Student: The target is an N-acetylglutamate synthase-like GNAT family acetyltransferase from Actinomycetes: MIVRKATDADMVSVALLRRRAGEEDGPVPDPGFEAEFARWWERERSYREFWLAEIDDKPVGFCCLVEVTRMPKPGIRGGAWGYLSNFFVLPEHRNAGVGAALIAALLRHAEDLGYPRVVLTPSERAIPFYERAGLSPADSLMLRVFATE

The starting minibinder is: GREEILRQLELLEAQYDKEVEQLDKKMRAVLRLFAKEARELEAQGSPAALAQAEITKDDQVSAFEFFQREFANAYESYTTRRARLKRELAAQ

Structure prediction before any mutation:
């Protein structure tokens, strides 16, 4: 299993996984989805980082970190915090450490960039997984706070 | 056929409504978190806590702006898919 930061070339694979995620509750015919995803990526690529998990050179999961920047002010350096907007692992590869490896890579990156926190909105079922991954419940959210130094 | 395209248009409307509802819930939760943190920092009252409260309020503004982009992205996806289905319907 390899977990790595996705490149622009990888967005074809991310789009296919995103389609699989969107169809877990039943098929949704959308023959233009991949083209729509590519246009969305062109708008969003400067604010987002993706991680891709691969097994036997095949994409099996991804996650997305949104960098949310603060407007800078005189005398105060700008900064950012992170929102985990999407997280998906193919059902056949769940419970094999793929999700844990994706989240660990995302959190390490956010910490290295100096974000004070990462926030996400979990499904109820995923709360124990996120706790094991090092986040804490915050009402209906999950929160990871990084050291300020 | 025509009936299937009309069914897909109905599904599209329901899916969009659900997505907007979910985005609204997420936005409200994040805004409340930052508002609560800012109030707690203001209650501490030290100069360091008050400075941090202002940073947290700026994060609240940036959270609102992020979710506005998410609403806009959802709307663009919806209108693009709807336009495609409408063209297919007209070709029947």
């Amino acid at each position: 299993m390899i977990v790595r930061k996705a490149t622009d070339a990888d967005m074809v694979s991310v789009a296919l996984l995103r389609r699989r995620a969107g169809e877990e509750d039943g098929p949704v015919p959308d023959p233009g989805f991949e083209a729509e995803f590519a246009r969305w990526w062109e708008r969003e690529r400067s604010y987002r980082e993706f991680w891709l998990a691969e097994i036997d050179d095949k994409p099996v999961g991804f996650c997305c970190l949104v960098e949310v920047t603060r407007m800078p002010k005189p005398g105060i350096r700008g900064g950012a915090w992170g929102y985990l907007s999407n997280f998906f692992v193919l059902p056949e590869h769940r419970n094999a450490g793929v999700g844990a490896a994706l989240i660990a890579a995302l959190l390490r990156h956010a910490e290295d960039l100096g974000y004070p926190r990462v926030v996400l909105t979990p499904s109820e079922r995923a709360i124990p997984f996120y706790e094991r991954a090092g986040l804490s419940p915050a009402d209906s959210l999950m929160l990871r706070v990084f050291a300020t130094e | 056929g025509r009936e299937e395209i009309l069914r897909q248009l109905e599904l599209l409307e329901a899916q969009y409504d659900k997505e907007v509802e979910q985005l609204d819930k997420k936005m409200r939760a994040v805004l409340r978190l930052f508002a609560k943190e800012a109030r707690e920092l203001e209650a501490q009252g030290s100069p360091a806590a008050l400075a941090q409260a202002e940073i947290t309020k700026d994060d609240q503004v940036s959270a609102f702006e992020f979710f506005q982009r998410e609403f806009a992205n959802a709307y663009e996806s919806y209108t693009t898919r709807r336009a495609r289905l409408k063209r297919e319907l007209a070709a029947q």

Where do they meet?

Tutor: Two binder helices lie across target strands bearing Trp81, Tyr83 and Leu141, bordered by charged helix and loop residues. The structures are models, so every effect on binding is a prediction.

Student: What does Phe34Trp/Asn73Tyr do to the binder?

Tutor: It is predicted to weaken binding greatly, leaving no reliable pose. In the reference, our best design so far, Phe34 rests on the target's Trp81 and Arg117, while Asn73 hydrogen-bonds to its Arg43 and Glu44. Either larger replacement might crowd the interface.

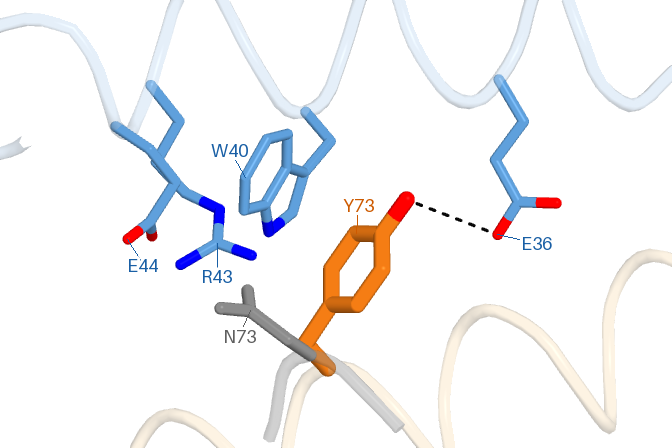
Asn73Tyr near target Trp40, Arg43 and Glu44, with the old side chain gray, the new one orange and target residues blue. In every panel, a dashed line is a polar contact in that particular model; a bond that most other predictions lack is treated as absent in the text.

Student: And Arg69Val/Arg84Lys?

Tutor: Predicted binding weakens sharply. Position 69 only grazes the target's Tyr47 either way, but Arg84's salt bridge to target Asp30 disappears. Lysine may lack the reach, though neither substitution is isolated.

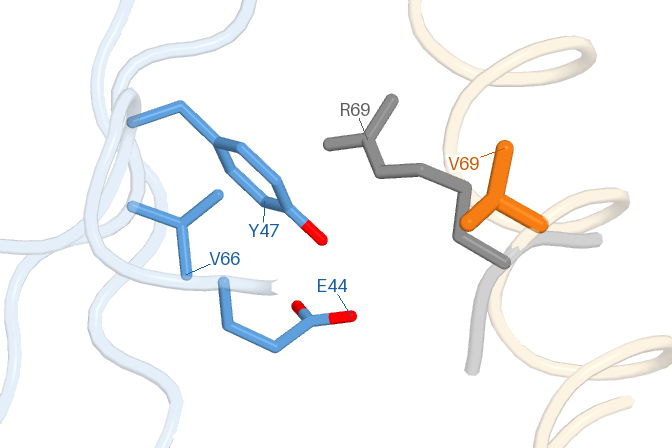
Arg69Val near target Glu44, Tyr47 and Val66.

Student: What about Gln8Met/Arg69Met?

Tutor: This mutant is predicted to weaken binding. Met8 brushes the target's Pro29, where glutamine had no steady contact, and Met69 settles against its Tyr47. Those added contacts don't explain the loss.

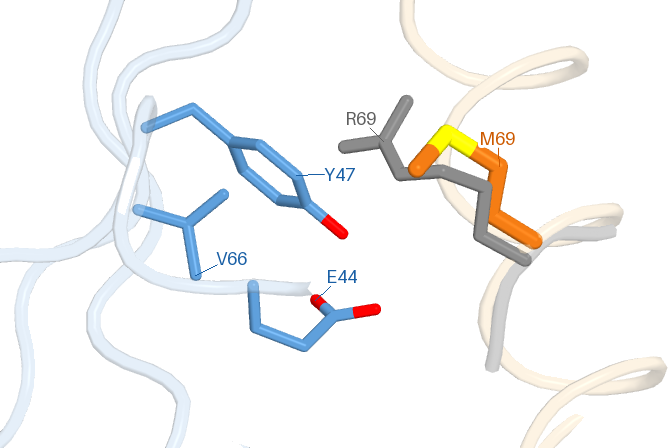
Arg69Met beside target Tyr47 and Val66.

Student: How does Gln15Arg/Phe67Tyr fare?

Tutor: Binding is predicted to weaken drastically, and the placement becomes uncertain. Gln15 originally skims the target's Val28, and Phe67 lies against its Tyr83. Either the new charge or a hydroxyl in that packing could be responsible.

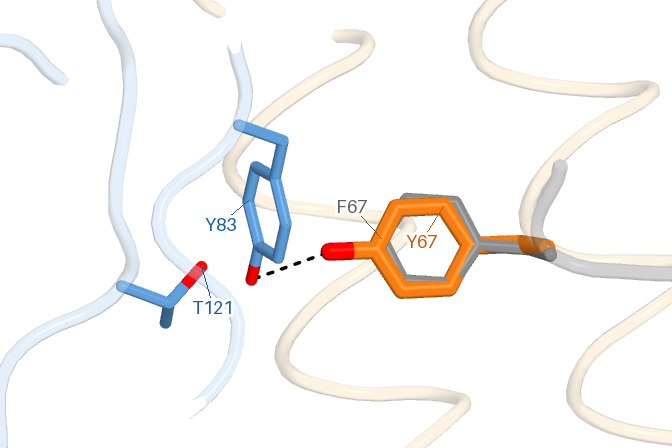
Phe67Tyr near target Tyr83 and Thr121.

Student: And Phe34Leu/Glu70Gln?

Tutor: The models predict much weaker binding, with no dependable pose. Besides removing Phe34's ring, this neutralizes Glu70, which sits near the target's like-charged Glu44 but forms a salt bridge with its Arg48. The pair cannot tell us what each costs.

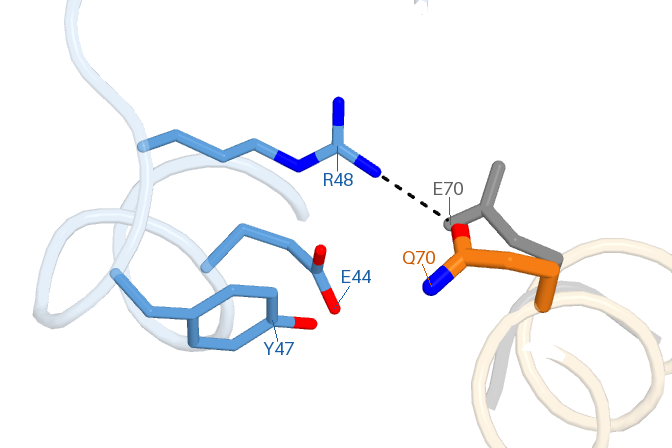
Glu70Gln near target Glu44 and Arg48.

Student: What happens with Phe66His/Arg84Lys?

Tutor: Predicted binding falls steeply, and no clear arrangement emerges. Phe66 normally nestles against the target's Val66, Val68 and Tyr83, a greasy patch that may suit polar histidine poorly. But Arg84Lys also appeared in an earlier weakened mutant, so the cause is unresolved.

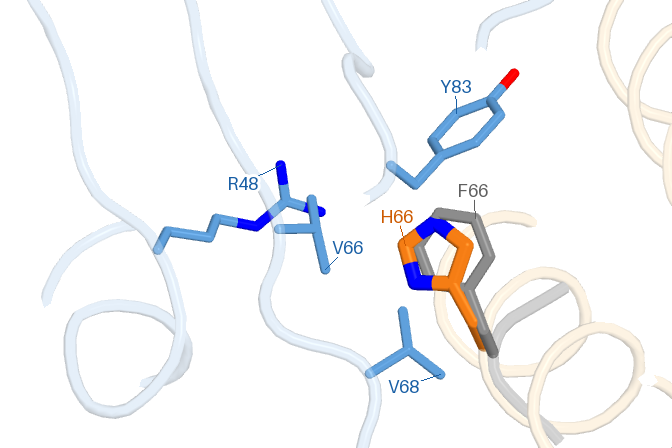
Phe66His among target Val66, Val68 and Tyr83.

Student: What about Arg81Trp in the binder?

Tutor: It is predicted to weaken binding. Tryptophan leans on the target's Asp30 but cannot keep arginine's salt bridge to it, and binder Ser77 loses its hydrogen bond to target Glu36. This acidic edge seems to prefer a positive partner.

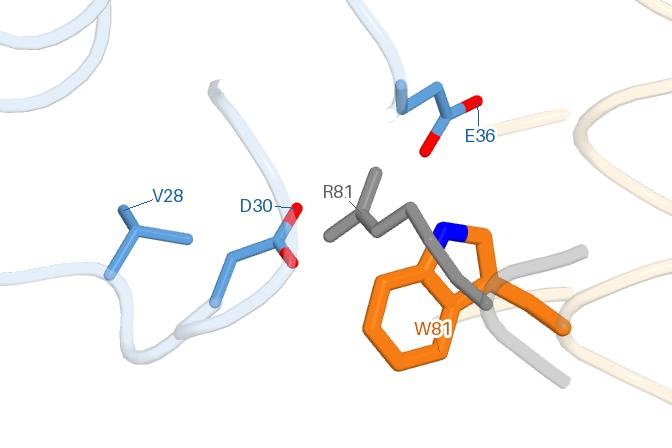
Arg81Trp near target Asp30 and Glu36.

Student: And Ser62Thr?

Tutor: Weaker binding is predicted. Threonine keeps serine's hydrogen bond to the target's Trp81. Elsewhere, binder Phe34 gains contact with target Val119, while binder Asp58 stops packing against target Arg70. The extra methyl may nudge the helices.

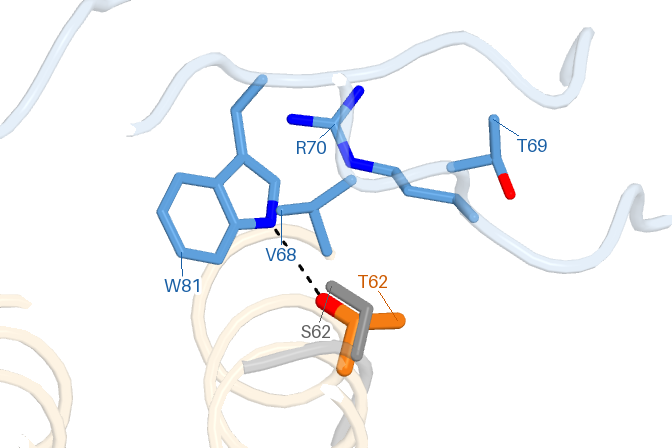
Ser62Thr near target Arg70 and Trp81.

Student: What does Ser62Gln do?

Tutor: It should weaken binding severely, by the predictions, and the pose is unresolved. Glutamine can hydrogen-bond too, but is much longer. Taken with threonine, this suggests little spare room beside the target's Trp81.

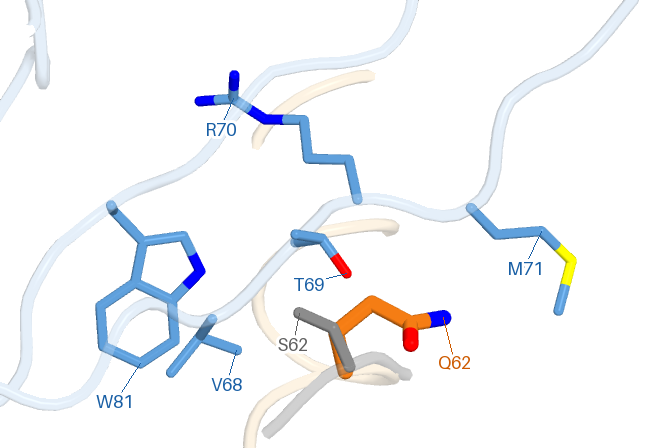
Ser62Gln near target Val68, Arg70 and Trp81.

Student: And Phe34Leu alone?

Tutor: That is predicted to weaken binding greatly, with no trustworthy pose, so the earlier loss need not involve Glu70Gln. Leucine is still hydrophobic, but probably cannot replace a flat ring against the target's Trp81 and Arg117.

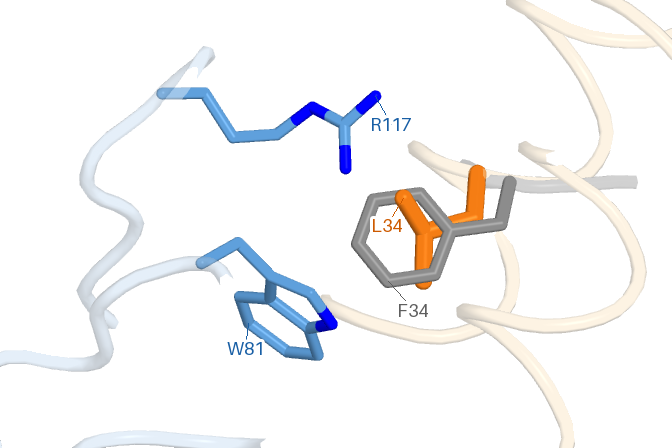
Phe34Leu beside target Trp81 and Arg117.

Student: How about Gln8Asp?

Tutor: It is predicted to strengthen binding and becomes the reference. Aspartate, early in the first helix, sits against the target's Pro29, where glutamine had no lasting partner. That is only a partial explanation, since proline offers no charge to pair with.

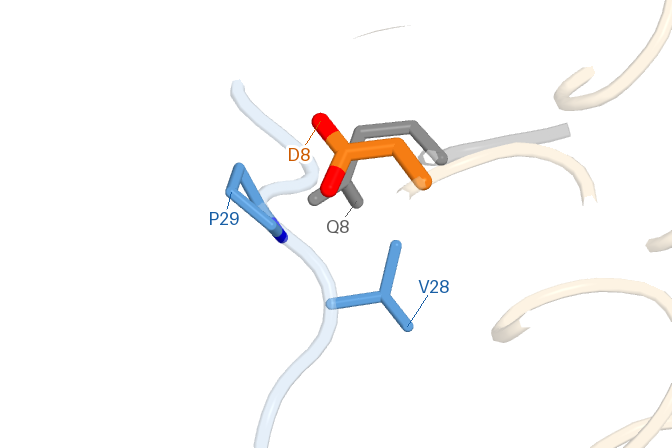
Gln8Asp near target Val28 and Pro29.

Student: With Asp8 in place, what does Ala63His do?

Tutor: Predicted binding weakens dramatically, and the binder has no settled position. Ala63, in the second helix, tucks directly against the target's Trp81. A ring probably cannot fit where that methyl does.

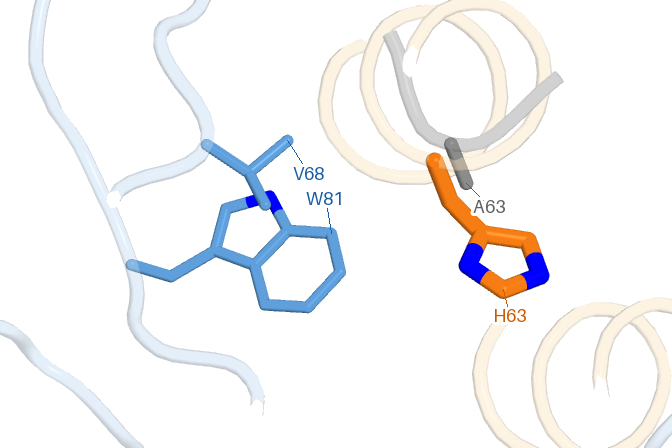
Ala63His near target Val68 and Trp81.

Student: And Lys26Gln/Leu33Phe?

Tutor: Together they are predicted to strengthen binding, and both join Asp8 in the reference. Gln26 touches the target's Thr121, as lysine did. Leu33 met target Val119 and Leu141, whereas Phe33 spans Ala138, Leu141 and Leu143. Binder Lys36 also gains a salt bridge to target Asp139. The ring plausibly covers this hydrophobic patch better, but neither substitution can claim the gain alone.

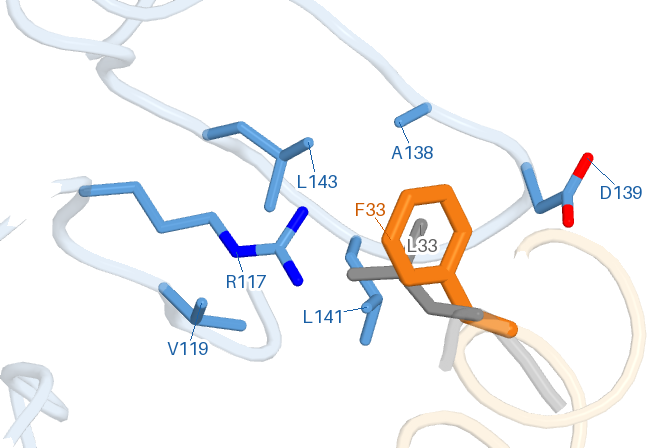
Leu33Phe among target Val119, Ala138, Leu141 and Leu143.

Student: What about Asp17Glu/Arg81Trp?

Tutor: The prediction is weaker binding. Neither acid at position 17 steadily touches the target. Binder Trp81 again keeps contact with target Asp30 without the salt bridge, consistent with its effect alone.

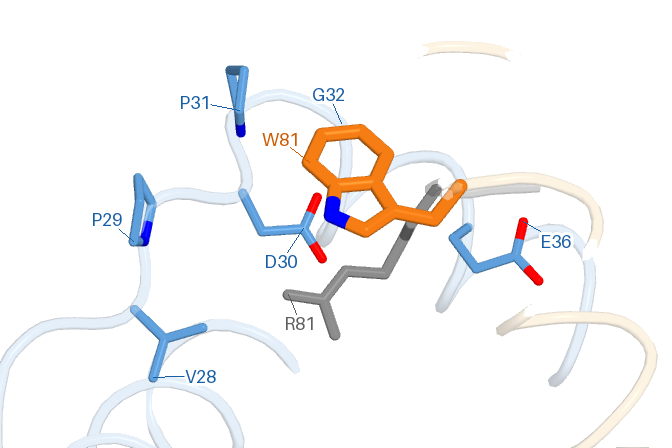
Arg81Trp near target Val28, Asp30 and Glu36.

Student: And Phe66Tyr?

Tutor: Predicted binding is essentially unchanged, so the reference keeps phenylalanine. Both rings rest on the target's Val66 and Tyr83, and the hydroxyl seems tolerated without adding anything.

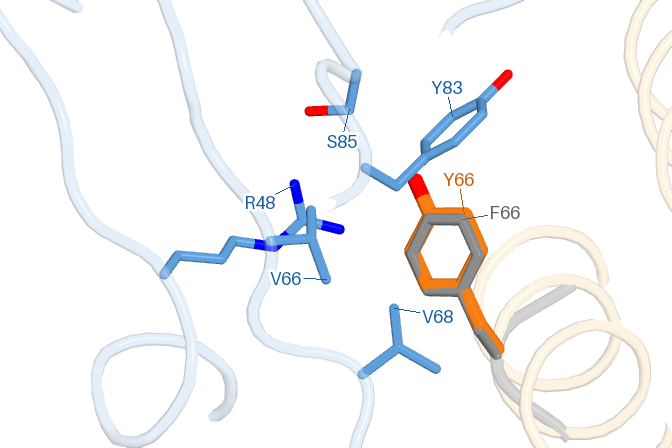
Phe66Tyr near target Val66 and Tyr83.

Student: Which design comes out best overall?

Tutor: Gln8Asp/Lys26Gln/Leu33Phe, which has a confidently modelled interface and is predicted to bind far better than the start: GREEILRDLELLEAQYDKEVEQLDKQMRAVLRFFAKEARELEAQGSPAALAQAEITKDDQVSAFEFFQREFANAYESYTTRRARLKRELAAQ

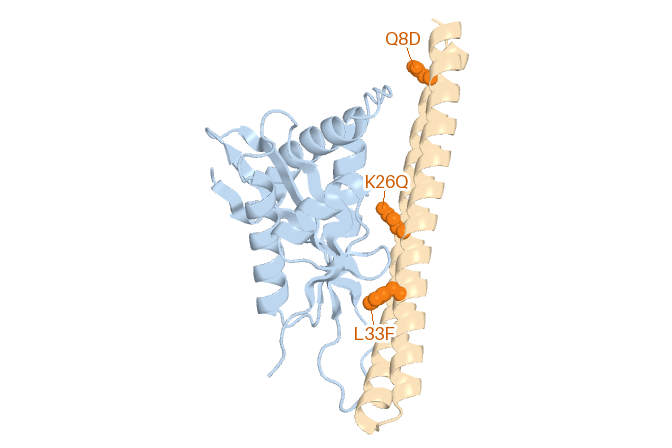
The final complex, with the target pale blue, the binder pale orange and side chains that differ from the start as orange spheres.

Student: So what does this target want from a binder?

Tutor: The predictions favor an aromatic core with charged edges. Keep Phe34 against the target's Trp81 and Arg117, and phenylalanine or tyrosine at 66 against its Val66 and Tyr83. Phe33 over the target's Leu141 and Leu143 is favored together with Gln26. Asp8 is favored too, although its Pro29 contact does not persist in the final model. Positions 62 and 63 appear to need small side chains, serine and alanine, beside the target's Trp81.

Around that core, keep binder Arg81 paired with target Asp30. The best model also pairs binder Glu37, Asp58, Asp59, Glu70 and Glu76 with the target's arginines and lysine, though none is tested alone. Phe67, Asn73 and Arg84 change only within weakened double mutants, so the case for keeping them is less certain. Avoid bulk at 62 and 63, leucine at 34, and trading the salt bridge at 81 for mere packing.